Engineer: Which surface does the binder cover? The target is an Hpt domain-containing protein from Hyphomicrobiales, with this sequence: MSAVSQQHFVSHPEPVTSLVFDEDHFARQTFGDFGLQQEIIALFLAQVDDARKALAAPMTTTAWRFMTHTLKGSAGAVGALRLAELAAGWELAGSPKDADMRLAILQQFESETAAFAAAARLYRN

The starting design is a 75-residue minibinder: EEEEEEEEEEEELVEEIEEFLRDMESGLVDDFDAFIKRLAKLRRAARDAGDDEEARKLVERLEDQLRKFFWRPVR

This is the structural model for those sequences.
Amino acid sequence: MSAVSQQHFVSHPEPVTSLVFDEDHFARQTFGDFGLQQEIIALFLAQVDDARKALAAPMTTTAWRFMTHTLKGSAGAVGALRLAELAAGWELAGSPKDADMRLAILQQFESETAAFAAAARLYRN
Amino acid sequence: EEEEEEEEEEEELVEEIEEFLRDMESGLVDDFDAFIKRLAKLRRAARDAGDDEEARKLVERLEDQLRKFFWRPVR
Repeated sequence: MSAVSQQHFVSHPEPVTSLVFDEDHFARQTFGDFGLQQEIIALFLAQVDDARKALAAPMTTTAWRFMTHTLKGSAGAVGALRLAELAAGWELAGSPKDADMRLAILQQFESETAAFAAAARLYRN
Repeated sequence: EEEEEEEEEEEELVEEIEEFLRDMESGLVDDFDAFIKRLAKLRRAARDAGDDEEARKLVERLEDQLRKFFWRPVR
């Protein structure tokens, strides 16, 4: 075993930016403005809910690209890094081919959304 | 003199906010990270400017645009 291999993750592990909520990033981007932070979190969670509802039915390629691109940007901006990674992967993969794939995506989305909402609880309401 | 400097700073803030509003309204801005950072910076500047009602109203317009970035994903 070499010292170089000890510095690298084995077989493509999760990146270090796989935080549920990068609160330091969010604080830097908002300059600690709590009122703005609350408004942004409320808007993001509403967008996430709209995306969840949209995933309940098949989507056109155009609708899929818009939703995933928008979600990737907004999730990244608020520090929801896992959701941002999901959206980025979905954007690259294209719309789900069948209902089973769409259901799997929806279940993963709901799980990660719940994790983010819990982590961001201080900024809710 | 101090009055002129303060008025010039307020004019620069108003111009900066108006430029940002034009960028938003033209639909060219889709970078949430840059938008949030710029909005937060301008909110702080408007608050520090004190009695500049015009800057405050412009910041409120920017906050209204925030909703467009998050609201109504494609169905």

Analyst: It covers a mostly helical face, where the target's nonpolar L36, I40, L43 and F44 lie between a loop carrying F31 and D33 and a helix carrying F66, T70 and S74. The binder meets it with its second and third helices and its tail. The structures are models, so every effect on binding is a prediction and not a measurement. Each candidate is compared with the parent, the best design up to that point.

Engineer: What does K41S do in the binder's second helix?

Analyst: Predicted binding is unchanged. Serine rests against the target's F31 as lysine does, which suggests that neither length nor charge is needed here. The parent stays.

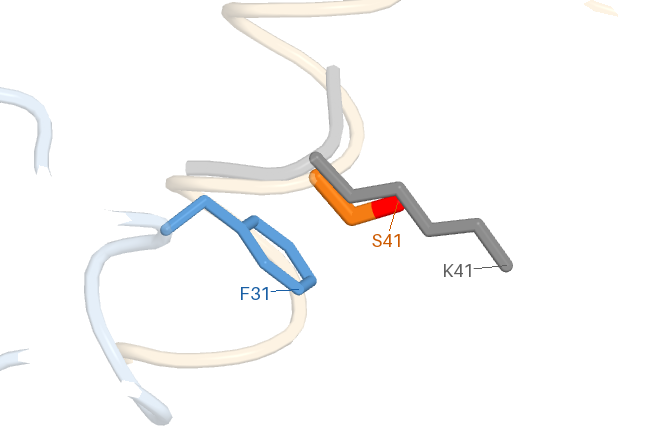
K41S beside the target's F31, with the old side chain gray, the new one orange and target residues blue. Each close-up shows one of several predicted models, with close polar atoms joined by dashes; some don't hold up in repeat predictions, and the text doesn't count them.

Engineer: And P73M, in the tail?

Analyst: It scores about level with the parent and is not kept. Proline only grazes the target's F66, while methionine reaches its Q47, M67 and T70. The binder's D33 and L66 lose packing elsewhere, which may offset that gain.

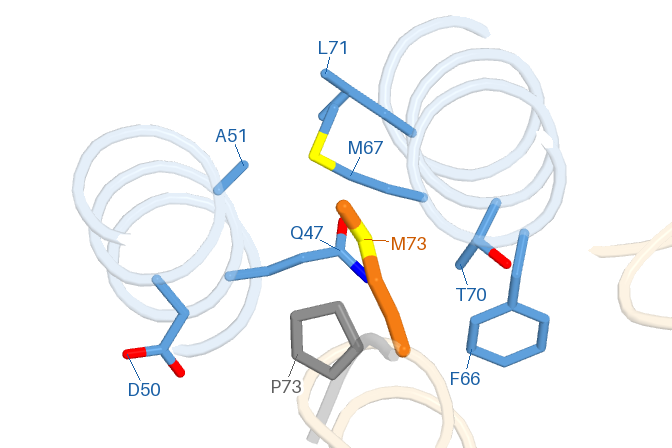
P73M with the target's Q47, F66, M67 and T70.

Engineer: How about R44A together with E63Q?

Analyst: Predicted affinity holds steady, so neither is adopted. In the third helix, glutamine turns a like-charge approach to the target's E39 into a hydrogen bond. In the second, alanine gives up arginine's hydrogen bond to the backbone of the target's F31. The effects may cancel, or both may be small.

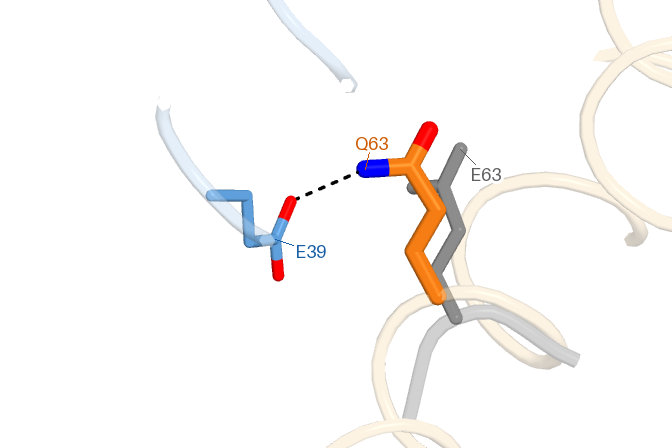
E63Q beside the target's E39.

Engineer: What about F32Y with I36A, both in the second helix?

Analyst: The pair is expected to reduce affinity and is dropped. In the parent, F32 lies against the target's T70, G73 and S74, and I36 against its Q29 and I40. The candidate has no reliable docked position. An added hydroxyl could crowd a close fit and alanine could leave a gap, but their effects cannot be separated.

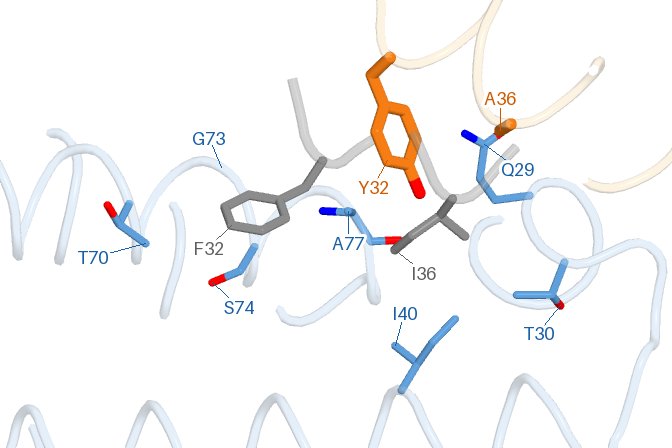
F32Y and I36A laid onto the earlier pose, with the target's Q29, I40, T70, G73 and S74.

Engineer: What happens with D51A, in a binder loop?

Analyst: Predicted affinity increases, and this becomes the parent. Neither side chain touches the target consistently, and the binder's D33 loses its packing against the target's Q29, so the contacts do not explain the gain. Removing a charge from a very acidic binder might contribute.

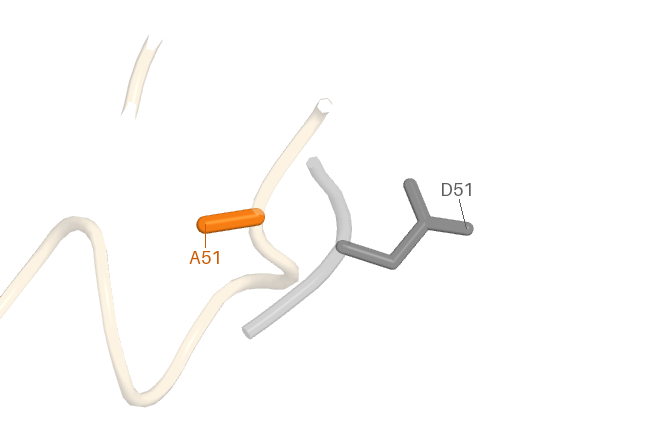
D51A, with no target residue close enough to draw.

Engineer: And M24L combined with V74Y?

Analyst: This candidate is superior by the score, and both replacements carry forward. Position 24, in the first helix, makes no lasting target contact with either residue. In the tail, valine lies against the target's F66, whereas the larger tyrosine reaches its D50 and A51. That reach is a plausible cause, but M24L could also contribute through the binder's fold.

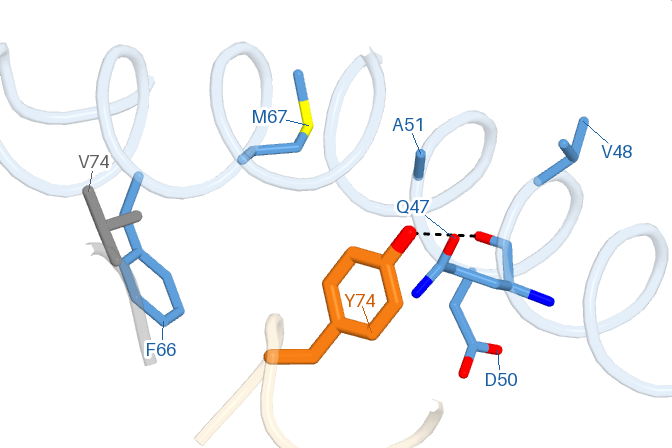
V74Y with the target's D50, A51 and F66, the old binder laid onto the new pose.

Engineer: What comes of A40L with R67Q?

Analyst: Predicted affinity decreases sharply, and the parent stays. Its small A40, in the second helix, fits against the target's T30 and F31. Its R67, in the third, forms a salt bridge with the target's E39 and lies along L43. The candidate cannot be placed with confidence. Leucine may be too bulky and glutamine lacks the charge, so either could be responsible.

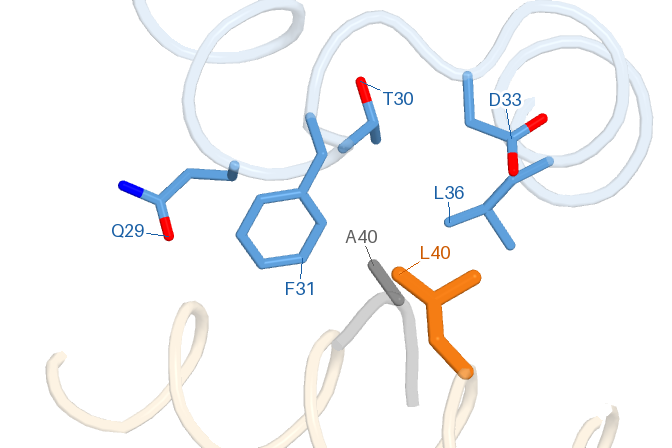
A40L with the target's Q29, T30, F31, D33 and L36.

Engineer: What does F70I do at the end of the third helix?

Analyst: It scores below the parent and is set aside. Phenylalanine sits against the target's L43 and F44, with a backbone hydrogen bond to Q47. Isoleucine keeps that packing and touches S74, but the hydrogen bond goes, as does the contact between the binder's F32 and the target's T70. A shorter, branched side chain probably seats the helix differently.

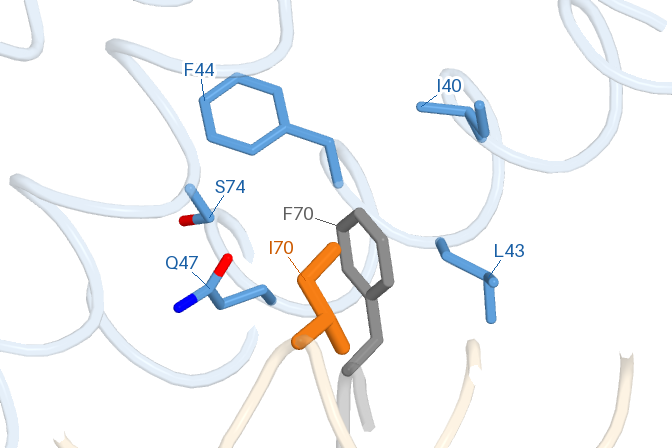
F70I with the target's L43, F44, Q47 and S74.

Engineer: And P73G?

Analyst: Predicted binding is essentially unchanged, so proline stays. Glycine skims the target's F66 just as proline does. With methionine also neutral, this tail position seems to demand no particular size or rigidity.

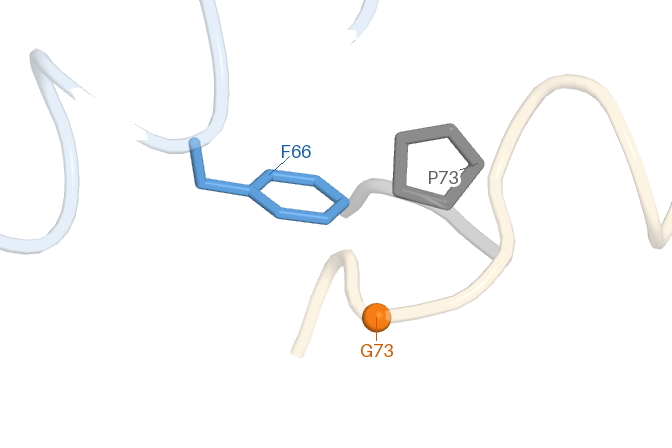
P73G near the target's F66, the old binder laid onto the new pose.

Engineer: How does K37R fare with Y74L?

Analyst: The candidate scores about the same as the parent, which stays. In the second helix, lysine's packing against the target's Q29 gives way to glancing contact with Q29 and F31. In the tail, leucine keeps the target's D50 and A51 and adds F66 and M67. Position 74 may not need a ring, though the paired replacement could hide a difference.

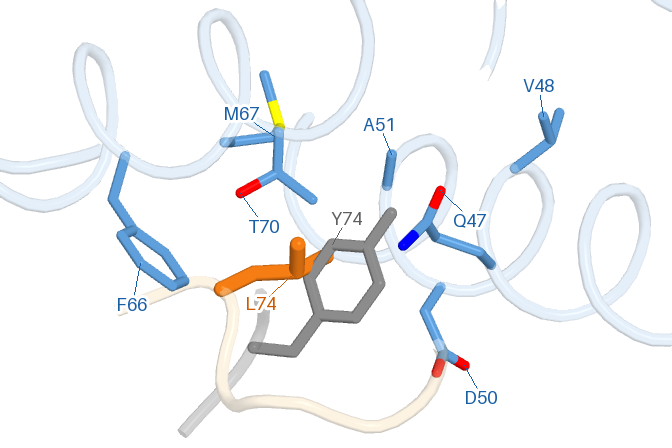
Y74L with the target's D50, A51, F66 and M67.

Engineer: What about R67F alone?

Analyst: Predicted binding is reduced, and arginine is retained. Phenylalanine still lies against the target's L43 but cannot form the salt bridge with E39. This suggests that the charge matters, and its loss may also account for part of the earlier drop with R67Q.

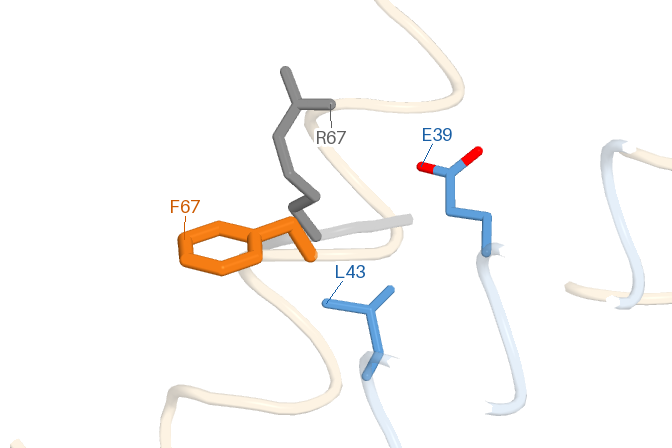
R67F with the target's E39 and L43.

Engineer: And next door, L66N?

Analyst: It scores far below the parent and is discarded. Leucine covers the target's L43, and with asparagine the model finds no dependable binding arrangement. A polar amide is probably a poor partner for that nonpolar surface, and it may also weaken the binder's helix.

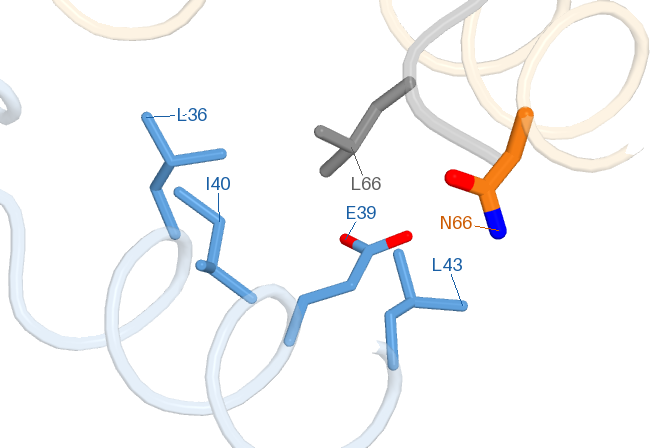
L66N laid onto the earlier pose, with the target's L36, E39, I40 and L43.

Engineer: What does W71L do, just past the third helix?

Analyst: It is expected to enhance affinity, and the candidate becomes the parent. Tryptophan only brushes the target's L43 and D50, while leucine settles against L43. The smaller aliphatic side chain seems to fit this edge of the nonpolar patch better than the broad ring.

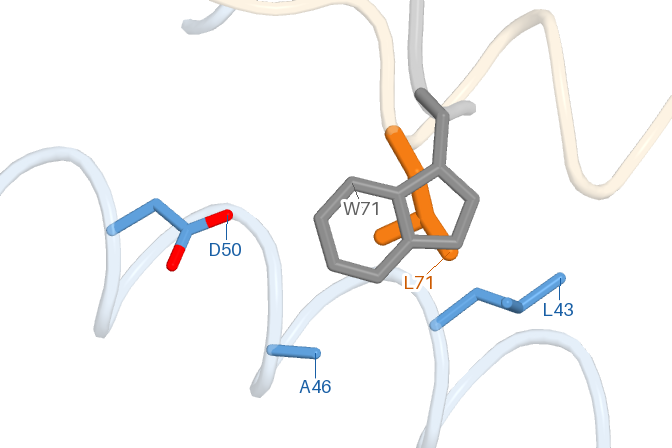
W71L with the target's L43, A46 and D50.

Engineer: And R72F, in the tail?

Analyst: Predicted affinity decreases, so it is not kept. Arginine lies against the target's F66, but phenylalanine finds no stable contact. The binder's Y74 also loses the packing on F66 and the hydrogen bond to the target's Q47 backbone that it has in this parent. The tail appears to shift, and new contact between the binder's K37 and the target's F31 does not compensate.

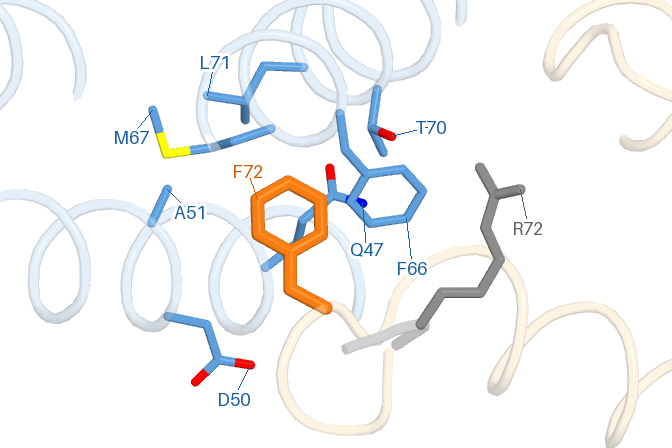
R72F with the target's Q47, D50, F66, M67 and T70.

Engineer: What does F70I do in the current parent?

Analyst: It is far inferior by the score and is dropped. Here phenylalanine contacts the target's I40, L43 and F44. Isoleucine keeps L43, touches Q47 and retains the backbone hydrogen bond, but loses I40 and F44. The binder's I36 and L71 gain contacts, to no apparent benefit. Both comparisons suggest that the ring fills this site better, and that losing the hydrogen bond is not the common cause.

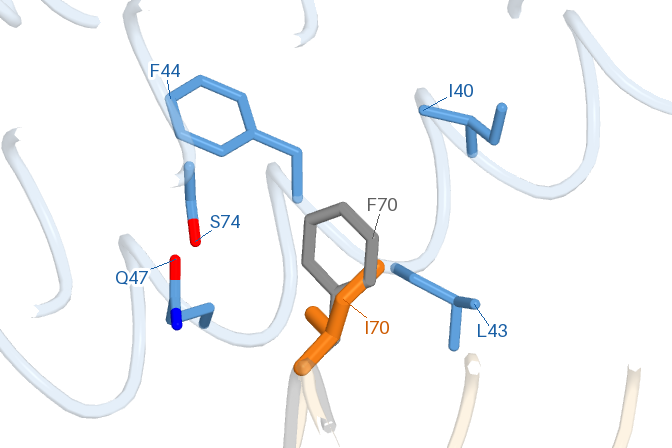
F70I with the target's I40, L43, F44 and Q47.

Engineer: How about R72Y?

Analyst: Predicted binding is reduced, and the parent stays. Tyrosine makes only fleeting contact with the target's F66, while the binder's K37 again picks up the target's F31. Neither aromatic residue reproduces arginine's packing, perhaps because a long, flexible chain reaches F66 more easily.

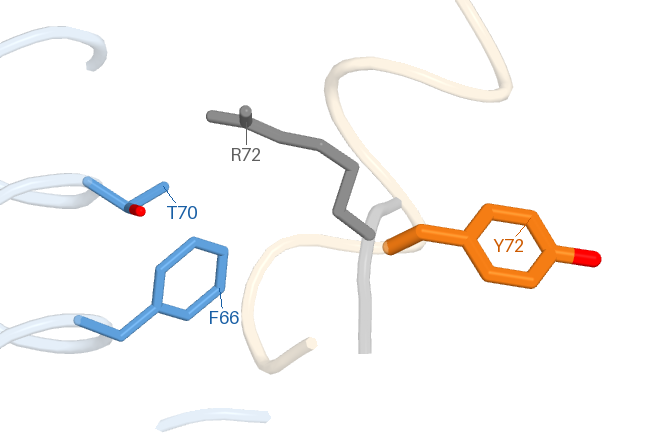
R72Y with the target's F66 and T70.

Engineer: And F69N, in the third helix?

Analyst: That is expected to reduce affinity, so phenylalanine stays. Both residues scarcely reach the target's Q47, and the only new contact is the binder's K37 with the target's F31, so the interface offers no clear explanation. The ring may support the binder's own fold.

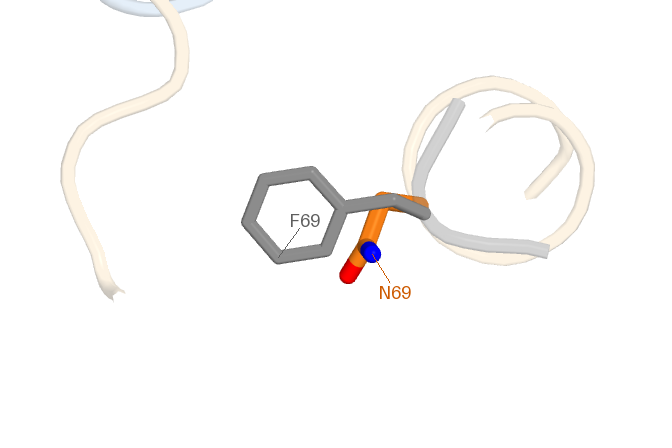
F69N, with no target residue close enough to draw.

Engineer: What follows from R47L, in the second helix?

Analyst: It is inferior by the score and is not adopted. Arginine forms a salt bridge with the target's D33, which leucine hardly touches. Packing shifts elsewhere, with gains at the binder's L39 and L66, but apparently cannot replace the charge pair.

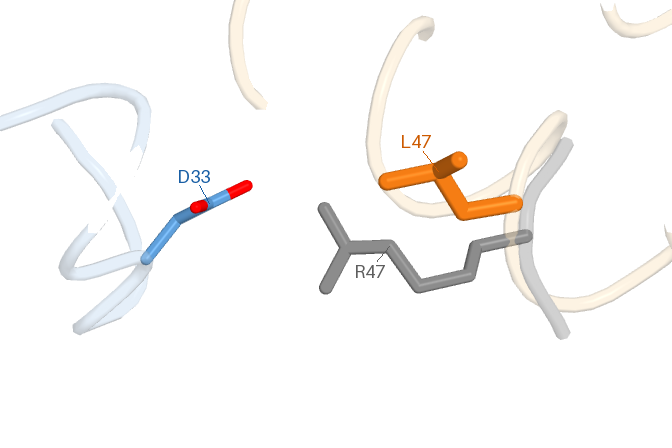
R47L beside the target's D33.

Engineer: And F70D?

Analyst: Predicted affinity decreases steeply, and the parent stays. Phenylalanine's packing against the target's I40, L43 and F44 gives way to a complex too uncertain to interpret. Aspartate probably both underfills the site and brings a charge onto nonpolar surface.

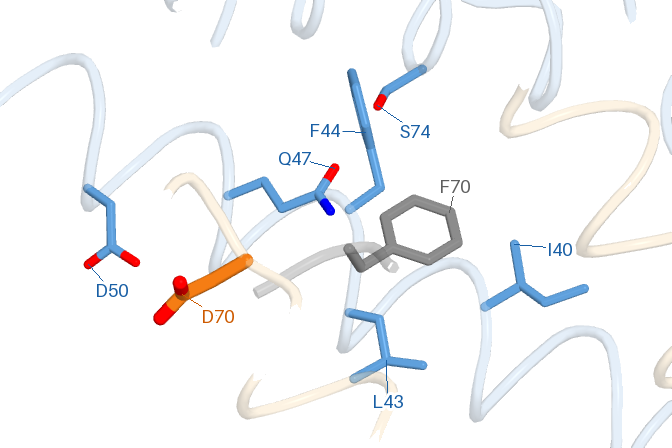
F70D with the target's I40, L43, F44 and Q47.

Engineer: Which design comes out best overall?

Analyst: The one carrying M24L, D51A, W71L and V74Y. It scores far above the start, and its modeled interface is confident. Its sequence is: EEEEEEEEEEEELVEEIEEFLRDLESGLVDDFDAFIKRLAKLRRAARDAGADEEARKLVERLEDQLRKFFLRPYR

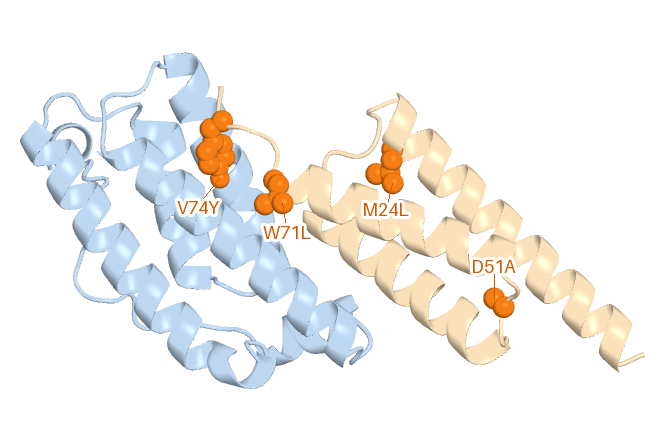
The final complex, with the target pale blue, the binder pale orange and side chains that differ from the start as orange spheres.

Engineer: So what does this target want from a binder?

Analyst: The predictions favor well-fitted nonpolar side chains over the target's I40, L43 and F44: phenylalanine at binder position 70 and leucines at 66 and 71. Beside that patch, they favor the binder's R47 facing the target's D33 and R67 facing E39. In the tail, they favor arginine at 72 against the target's F66, and probably tyrosine or leucine at 74, reaching its D50 and A51.

The binder's F32, I36 and small A40 are worth preserving, although the evidence comes only from paired replacements. Its F69 and A51 are favored for reasons the contacts do not show, while positions 41 and 73 look tolerant. The predictions argue against polar residues at 66, 69 or 70, isoleucine at 70, aromatic rings at 72, and trading either of those salt bridges for nonpolar packing.